User: Which surface of the bacterial tRNA-modifying ATPase TsaE does this antibody Fv cover?

Target: MIIKANLDNLDLVVNEFGDNGIYLLQGDLASGKTTLVNKIANKKLNQKAISPTFSVLNTYKNDTNTIYHYDIYQKGTKVFIENGLFENLFNDGLHLIEWADDDFIKILEQFALEYKIVKISTNNEGRLYEFS

Starting binder: VH: DVQLQESGPSLVKPSQTLSLTCSVTGDFNLYDIWSWIRKFPGNRLEYMGFVFIEGVSSYNPSLKSRISITRDTSKNQYYLDLNSVTTEDTATYYCANLVKGYWGQGTLVTVSA VL: DIVLTQSPATLSVTPGNSVSLSCRASQSVGNRLHWYQQKSHESPRLLIKYASQTISGIPSRFSGSGSGTDFTLSINSVETEDFGMYFCQQARSIIPTFGGGTKLEIK

The predicted pose of the binder on its target:
């Protein structure tokens, strides 16, 4: 499924995210991954999200919902596991992961953790969001 | 096909370290997770732990102070060390991939003076 | 820790009859519960994954149901080869736990 969107209608993309599950956000630097997470956090929790590039994980929650926002660009999959963060994926909530690599995906599959990939790319008129 | 073989001593004295090896052969994926599980007399199963492909281990909290699980990627072998054993550690020890349903034949280890 | 309580501990059945085995979790595991069979002198065999998903090569007389905390393994028309131990296992946490088992035996 492919959705075209820009900042004005990004809710079309946000509405495709459930309250639970693992979503891998793929795209090049500045593709809009963190912007999408911020919109999701605002819509579902009325909160602002910022990149967890250095902290690796930011958690946003209210009385009913939790969003876990991960960025493994700086530390990689090995450090993610060493810090015990992989175990956190077993918690209920919405897990949004920026910069997951093929090793990360293979490990998810080894634990039979279901996930969806959201590929973000740009064209002449905005961004394309491909859910697979 | 994947084959799993546990090996090691069948008899260990109390207070010693129990050391077992799991050898994995066949058409397995490099990212497969190989776990240690034991079955006590009376048919109770206990998951002991595993090691990630990157060499990081995760253990059952009840064993964390005395267990070590490691791997040698060049030999496709996975090692269990359980320190300071007692007669309560007498069990059949299995290596397994739970998600894919692969299990070794198991090896009975008796801890006795 | 998530404790899985299986009941009954022993279930005696005449071949041809149907049975149900219970597994109750101390807290919700969603659908992340698996069922295993272990016959004497054999390694465990995966029967059902994710509460109700079938496994290739497992007879269709085995089925699973439930979610959250209450789960059932059903065996329609038990055969003599089905006697043995049955375990549930939760995969809700990275370190799984097993139930105490139900022994299925001939009546």
């Amino acid at each position: 499924m492919i959705i075209k969107a820009n900042l004005d209608n990004l809710d079309l993309v946000v509405n495709e995210f459930g309250d639970n599950g693992i979503y891998l956000l793929q795209g090049d630097l500045a593709s809009g991954k963190t912007t999408l997470v911020n919109k999701i956090a605002n819509k579902k929790l009325n909160q602002k999200a910022i990149s967890p590039t250095f902290s690796v994980l930011n958690t946003y929650k209210n009385d009913t919902n939790t969003i876990y926002h991960y960025d493994i660009y700086q530390k990689g999959t090995k450090v993610f596991i060493e810090n015990g963060l992989f175990e956190n994926l077993f918690n209920d909530g919405l897990h949004l992961i920026e910069w997951a690599d093929d090793d990360f995906i293979k490990i998810l599959e080894q634990f039979a953790l279901e996930y969806k990939i959201v590929k973000i790319s740009t064209n002449n008129e905005g961004r394309l969001y491909e859910f697979s | 096909d994947v084959q799993l073989q546990e090996s090691g001593p069948s008899l260990v004295k109390p207070s010693q370290t129990l050391s077992l090896t799991c050898s994995v052969t066949g058409d397995f994926n490099l990212y497969d997770i190989w776990s240690w599980i034991r079955k006590f007399p009376g048919n109770r199963l206990e998951y002991m732990g595993f090691v990630f492909i990157e060499g990081v281990s995760s253990y059952n909290p009840s064993l964390k102070s005395r267990i070590s699980i490691t791997r040698d990627t060049s030999k496709n072998q996975y090692y269990l060390d359980l320190n300071s054993v007692t007669t309560e550690d007498t069990a059949t020890y299995y290596c397994a991939n739970l998600v894919k349903g692969y299990w070794g034949q198991g090896t009975l280890v008796t801890v006795s003076a | 820790d998530i404790v899985l309580t299986q009941s009954p501990a022993t279930l005696s059945v005449t071949p041809g009859n149907s049975v149900s085995l219970s597994c109750r979790a101390s807290q919700s595991v969603g659908n992340r519960l698996h069922w295993y069979q272990q016959k004497s002198h054999e390694s465990p065999r995966l029967l059902i994954k994710y509460a109700s998903q079938t496994i290739s090569g497992i007879p269709s007389r085995f089925s699973g149901s439930g979610s959250g905390t209450d789960f059932t393994l059903s065996i329609n028309s038990v055969e003599t080869e089905d006697f043995g131990m049955y375990f549930c296992q939760q995969a809700r946490s990275i370190i799984p736990t097993f139930g105490g088992g139900t022994k299925l035996e001939i009546k």

Advisor: It covers a largely helical patch, where Ile81, Phe86, Phe90 and Phe111 lie among polar residues such as Lys78, Asp92, Asp103 and Gln110. Every structure and outcome here is predicted, not measured. H: and L: mark the binder's heavy and light chains, target residues have no prefix, and numbering is sequential along each chain.

User: The first trial pairs H:I33Y with L:R92H. What do those positions do?

Advisor: H:Ile33 rests against Gln110 and Phe111, with a backbone hydrogen bond to Gln110. L:Arg92 touches Asn91, bonds to the Phe90 backbone and forms a salt bridge with Asp92. Predicted binding is greatly reduced. No reliable pose emerges, so crowding by either new ring is only a guess.

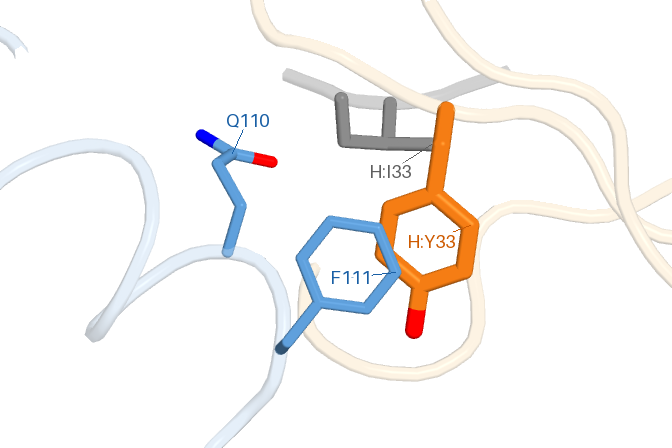
H:I33Y beside Gln110 and Phe111, with the old side chain gray, the new one orange and target residues blue. In every panel, a dashed line is a polar contact in that particular model; the text follows the consensus of the predictions, so the two can differ.

User: What about H:Y31F, L:Y50G and L:R92G?

Advisor: H:Tyr31 lies against Asp103 and Lys106, hydrogen bonding to Asp103. L:Tyr50 touches Ala112 and bonds to its backbone, while L:Arg92 holds Asp92. Predicted binding is essentially unchanged. H:Phe31 keeps the packing without the bond, L:Gly50 loses steady contact, and L:Gly92 only grazes Phe90. None of the lost bonds appears indispensable.

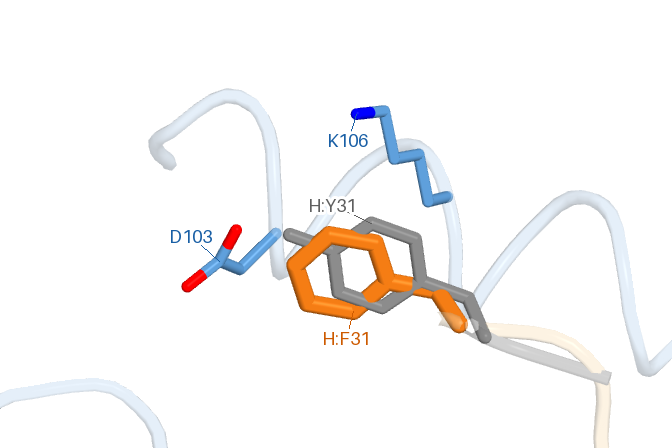
H:Y31F with Asp103 and Lys106.

User: And H:F50Y with H:F52W?

Advisor: Both phenylalanines touch Phe111, and H:Phe52 also meets Ile81 and Phe86. This leaves predicted binding about unchanged. H:Trp52 adds Ile107, but H:Tyr50 trades Phe111 for a faint contact with Glu87, and H:Ile33 loses Gln110. Gains and losses may cancel.

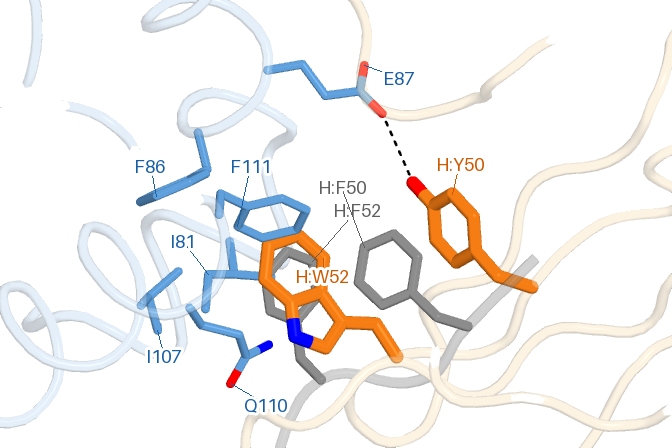
H:F52W and H:F50Y among Ile81, Phe86, Glu87, Ile107 and Phe111.

User: How do H:Y31M and L:S93G fare?

Advisor: H:Tyr31 contacts Asp103 and Lys106, while L:Ser93 brushes Phe90. Here predicted binding is reduced. H:Met31 meets Ile107 instead, and L:Gly93 still brushes Phe90. Both H:Ile33 and H:Asn97 lose hydrogen bonds to Gln110, possibly with too little in return.

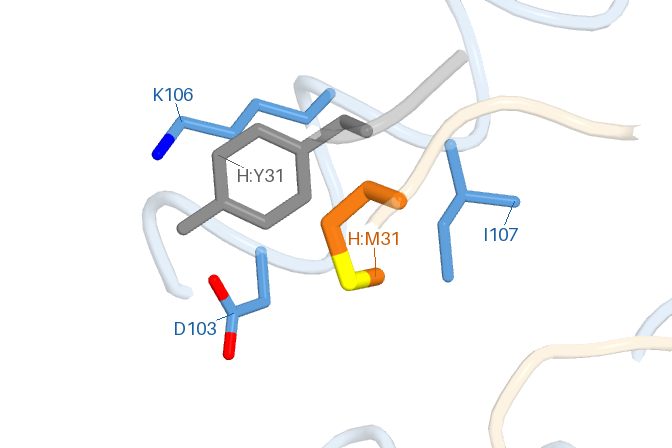
H:Y31M near Asp103, Lys106 and Ile107.

User: What happens with H:Y31D, H:E54L and L:S93R?

Advisor: H:Tyr31 and L:Ser93 start as before, and H:Glu54 lies against Lys78. Predicted binding is improved, and this becomes the parent sequence. H:Asp31 bonds to Gln110 through its backbone, H:Leu54 keeps Lys78, and L:Arg93 hydrogen bonds to Asn91. H:Ile53 now settles against Asp103, Lys106 and Ile107. That packing may outweigh the Gln110 bonds lost by H:Ile33 and H:Asn97, though no single substitution can take the credit.

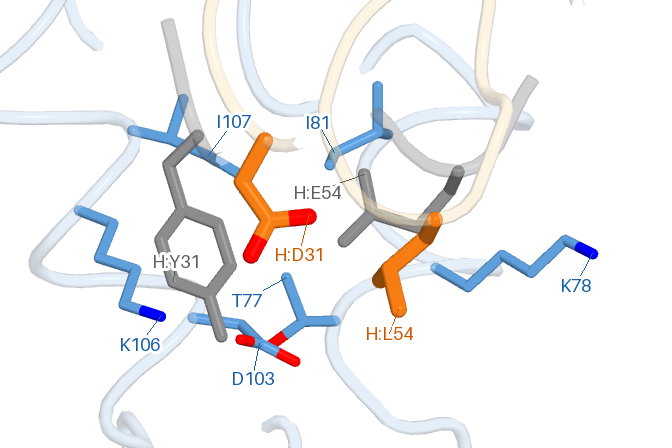
H:E54L and H:Y31D with Lys78, Asp103, Lys106 and Ile107.

User: Next, H:V99K and L:Y50D?

Advisor: In the new parent sequence, H:Val99 only skims Gln110, and L:Tyr50 skims Ala112. The pair sharply reduces predicted binding. H:Lys99 lies against Gln110, L:Asp50 has no steady partner, and H:Phe52 leaves Ile81. An unpaired carboxylate near the interface could be costly, but the contacts do not settle the cause.

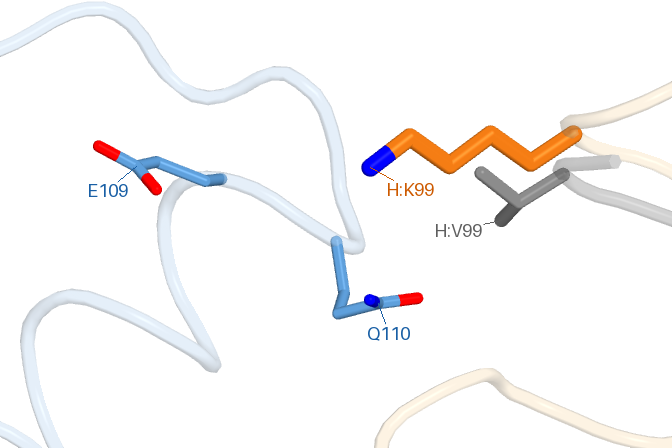
H:V99K beside Glu109 and Gln110.

User: What of L:Y50K, L:A91W and L:R92T?

Advisor: L:Tyr50 and L:Ala91 lightly touch Ala112 and Phe90, respectively, while L:Arg92 bonds to the Phe90 backbone and Asp92. Predicted binding is roughly unchanged. L:Lys50 stays peripheral, L:Thr92 gives up both bonds, and L:Trp91 reaches Phe111. The added aromatic packing may offset the lost salt bridge.

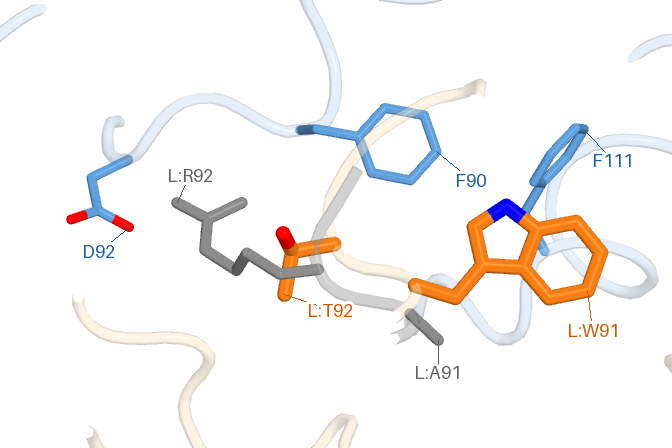
L:R92T and L:A91W with Phe90, Asp92 and Phe111.

User: And H:D32S, H:L54R and L:R32D together?

Advisor: H:Asp32 grazes Gln110, H:Leu54 rests on Lys78, and L:Arg32 hydrogen bonds to the backbone of Phe111 and Ala112. Predicted binding is strongly reduced, with no dependable pose. Aspartate cannot donate those bonds, and arginine could repel Lys78, but neither explanation is isolated.

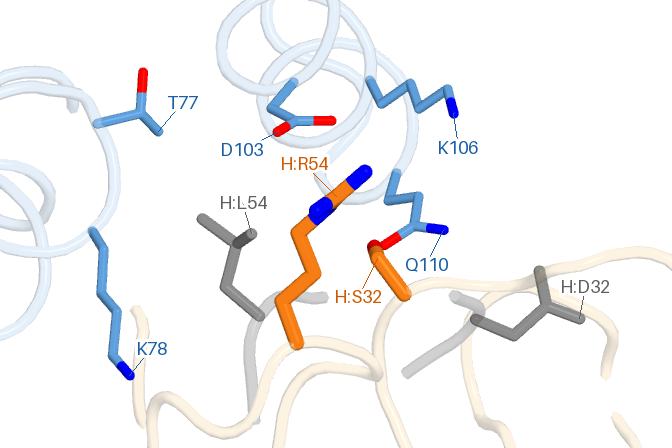
H:L54R and H:D32S laid onto the parent sequence's pose, near Lys78, Asp103 and Gln110.

User: What does H:F52I do alongside H:V99K?

Advisor: H:Phe52 currently covers Ile81 and Ile107, and H:Val99 skims Gln110. With these substitutions predicted binding is improved, and both join the parent sequence. H:Ile52 contacts Ile107 and Phe111, while H:Lys99 brushes Glu109 and Gln110. H:Asp32 gains a hydrogen bond to Gln110, and H:Leu54 reaches Asp103. The smaller, branched side chain may let the heavy chain seat better. Since H:Lys99 is tolerated here, the earlier drop probably involves L:Y50D.

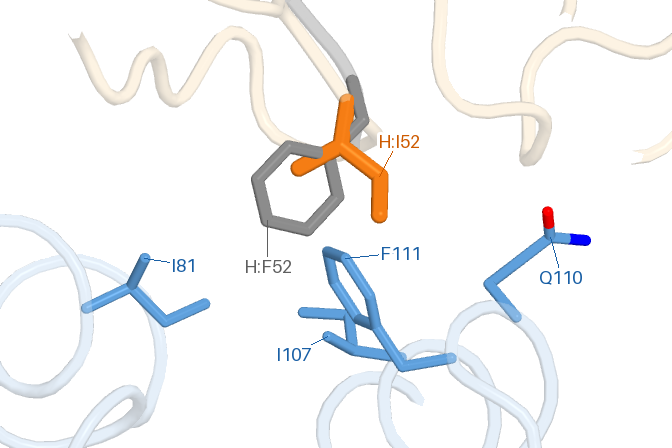
H:F52I among Ile81, Ile107, Gln110 and Phe111.

User: How about H:D32L with H:L54H?

Advisor: H:Asp32 now bonds to Gln110, and H:Leu54 spans Thr77, Lys78 and Asp103. Predicted binding is greatly reduced. H:Leu32 cannot make that bond. H:His54 hydrogen bonds to Asp103 but leaves Thr77 and Lys78, and H:Ile53 loses Asp103 and Lys106. The new bond seems poor compensation.

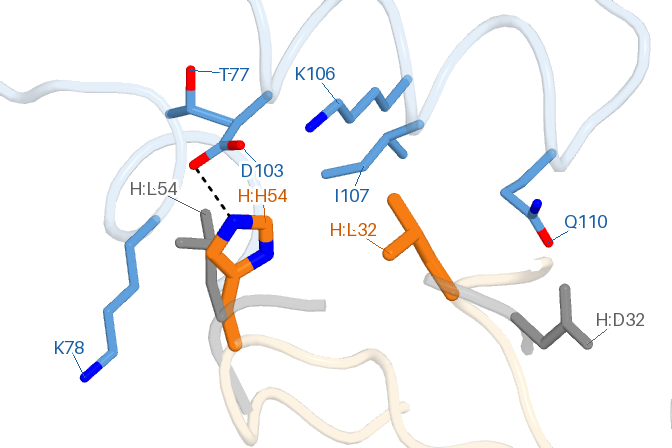
H:L54H and H:D32L with Thr77, Lys78, Asp103 and Gln110.

User: And H:D32N with L:R93K?

Advisor: H:Asp32 holds Gln110, while L:Arg93 hydrogen bonds to Asn91 and the Phe90 backbone. The result is reduced predicted binding. Both replacements only graze those partners, and H:Asp31 loses a salt bridge it has with Lys106 in the parent sequence. Even similar side chains offer different donors and acceptors, which may matter here.

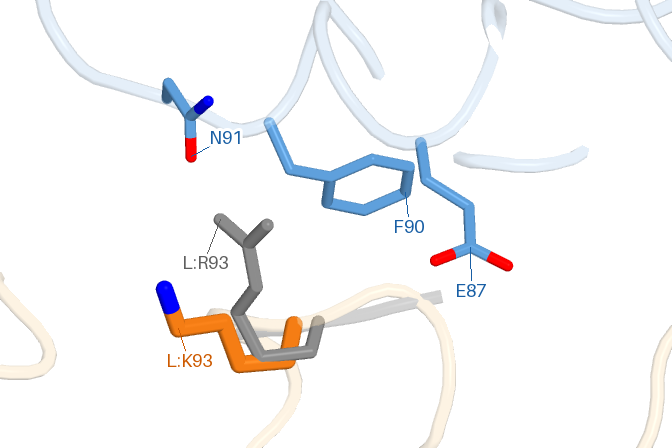
L:R93K near Glu87, Phe90 and Asn91.

User: What follows from H:D32F and H:V56D?

Advisor: H:Asp32 has its Gln110 bond, and H:Val56 sits against Lys78 and Ile81. Predicted binding is heavily reduced. H:Phe32 makes only faint contact. H:Asp56 gains a salt bridge with Lys78 and a bond to the Glu82 backbone, but sits near Glu82's negative charge and against nonpolar Ile81. That mismatch, the missing Gln110 bond and lost packing at H:52 to H:54 may all contribute.

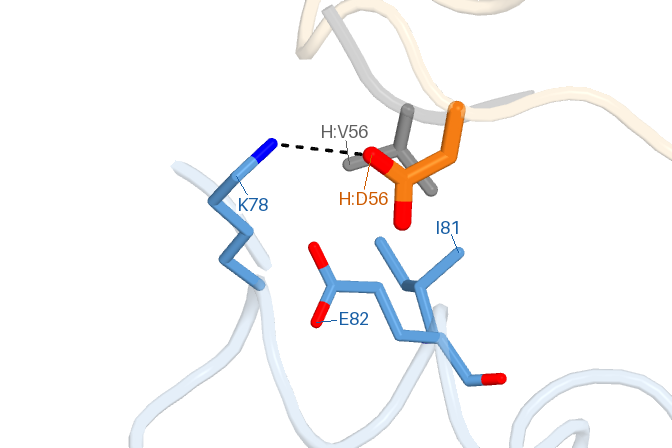
H:V56D with Lys78, Ile81 and Glu82.

User: What about L:R93S and L:I94L?

Advisor: L:Arg93 bonds to Phe90 and Asn91, and L:Ile94 nestles against Glu87, Phe90 and Phe111. Predicted binding stays about unchanged. L:Ser93 loses the bonds, while L:Leu94 keeps all these neighbors. Either the arginine is dispensable or a better leucine fit masks its loss.

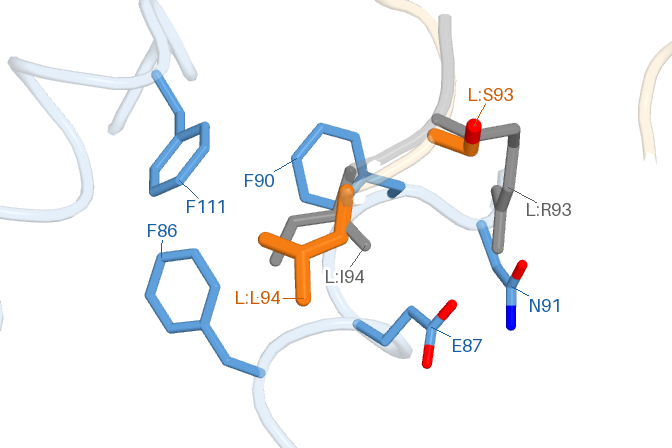
L:I94L and L:R93S near Glu87, Phe90, Asn91 and Phe111.

User: And H:L54R with L:R93G?

Advisor: H:Leu54 covers Thr77, Lys78 and Asp103, and L:Arg93 has its usual bonds. For this pair, predicted binding is reduced. H:Arg54 forms a salt bridge with Asp103 but abandons Thr77 and Lys78. L:Gly93 makes only light contacts, and L:Arg92 loses its Asp92 bridge. As with histidine, engaging Asp103 apparently fails to cover the losses.

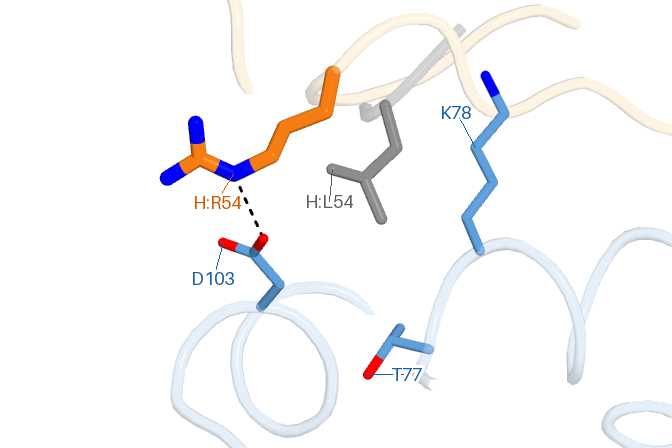
H:L54R with Thr77, Lys78 and Asp103.

User: How does the combination of H:L54M, L:R92F and L:R93K do?

Advisor: H:Leu54 starts as before. Both arginines bond to the Phe90 backbone, with L:Arg92 also holding Asp92 and L:Arg93 holding Asn91. Predicted binding is sharply reduced. H:Met54 keeps leucine's contacts, but L:Phe92 and L:Lys93 merely brush Phe90. Losing both arginines' bonds at once is the likelier cause.

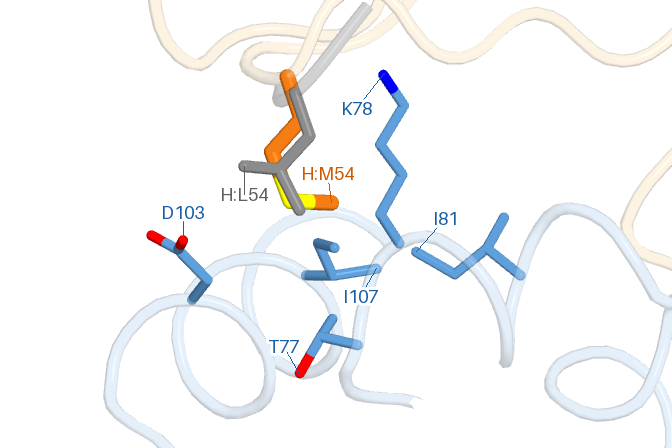
H:L54M near Thr77, Lys78 and Asp103.

User: What happens with H:I53L and L:I94L?

Advisor: H:Ile53 contacts Asp103, Lys106 and Ile107, while L:Ile94 contacts Glu87, Phe90 and Phe111. Predicted binding is improved, so both enter the parent sequence. The leucines keep those partners, and L:Leu94 adds Phe86. Branching one carbon farther from the backbone may suit these surfaces, though the two contributions cannot be separated.

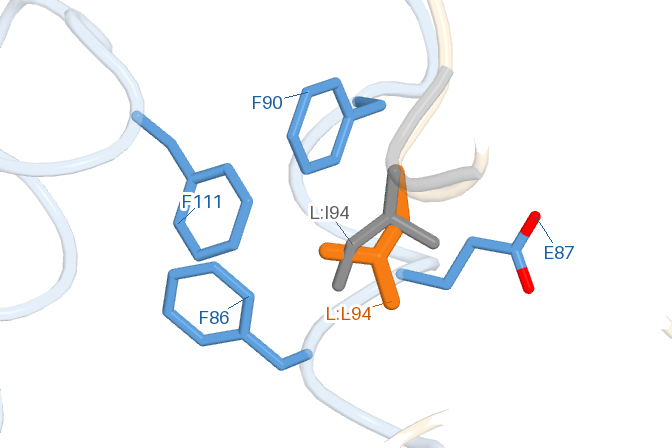
L:I94L among Phe86, Glu87, Phe90 and Phe111.

User: And H:S58G with L:R92M?

Advisor: H:Ser58 grazes Ile81, and L:Arg92 bonds to the Phe90 backbone and Asp92. This trial reduces predicted binding. H:Gly58 loses steady contact, L:Met92 only skims Phe90, and H:Asp31 and H:Asp32 lose their bonds to Lys106 and Gln110. Because glycine and threonine at L:92 are tolerated in other combinations, the missing salt bridge is probably not the whole explanation.

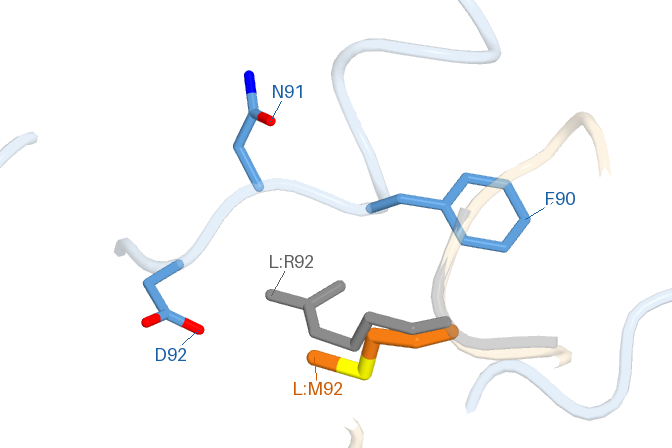
L:R92M with Phe90, Asn91 and Asp92.

User: Which design comes out best overall?

Advisor: The one carrying H:Y31D, H:F52I, H:I53L, H:E54L, H:V99K, L:S93R and L:I94L. Its predicted binding is greatly improved over the start, and its interface is confidently modelled.

Final binder: VH: DVQLQESGPSLVKPSQTLSLTCSVTGDFNLDDIWSWIRKFPGNRLEYMGFVILLGVSSYNPSLKSRISITRDTSKNQYYLDLNSVTTEDTATYYCANLKKGYWGQGTLVTVSA VL: DIVLTQSPATLSVTPGNSVSLSCRASQSVGNRLHWYQQKSHESPRLLIKYASQTISGIPSRFSGSGSGTDFTLSINSVETEDFGMYFCQQARRLIPTFGGGTKLEIK

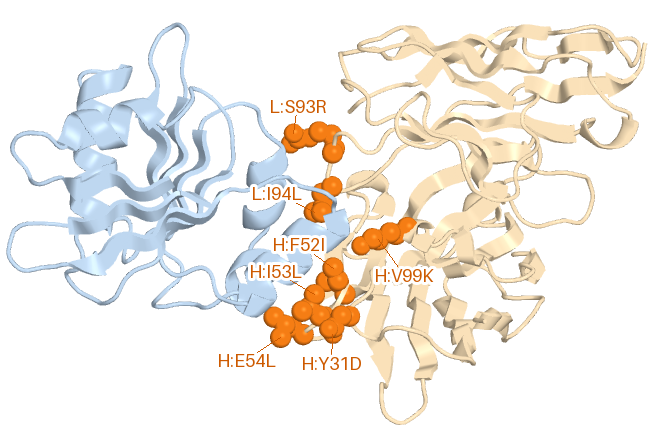
The final complex, with the target pale blue, the binder pale orange and side chains that differ from the start as orange spheres.

User: So what does this target want from a binder?

Advisor: The predictions favor aliphatic packing with hydrogen bonds around it. Isoleucine at H:52 and leucines at H:53 and H:54 cover Ile107, Phe111 and the surface around Lys78, Asp103 and Lys106. H:Val56 covers Ile81, H:Ile33 and H:Phe50 meet Phe111, and leucine at L:94 fits against Phe86, Phe90 and Phe111.

Around these, they favor aspartates at H:31 and H:32 for Lys106 and Gln110. Arginines suit L:32, for the Phe111 and Ala112 backbone, and L:92 and L:93, for Phe90, Asn91 and Asp92, although either of the latter two can be replaced in some combinations.

They disfavor replacing H:Asp32, putting histidine or arginine at H:54, placing aspartate at H:56, L:32 or L:50, and using lysine or glycine at L:93. Tyrosine at H:33 and bulky substitutes at L:92 also appear only in designs with reduced predicted binding. Every trial combines substitutions, so each of these preferences is an inference.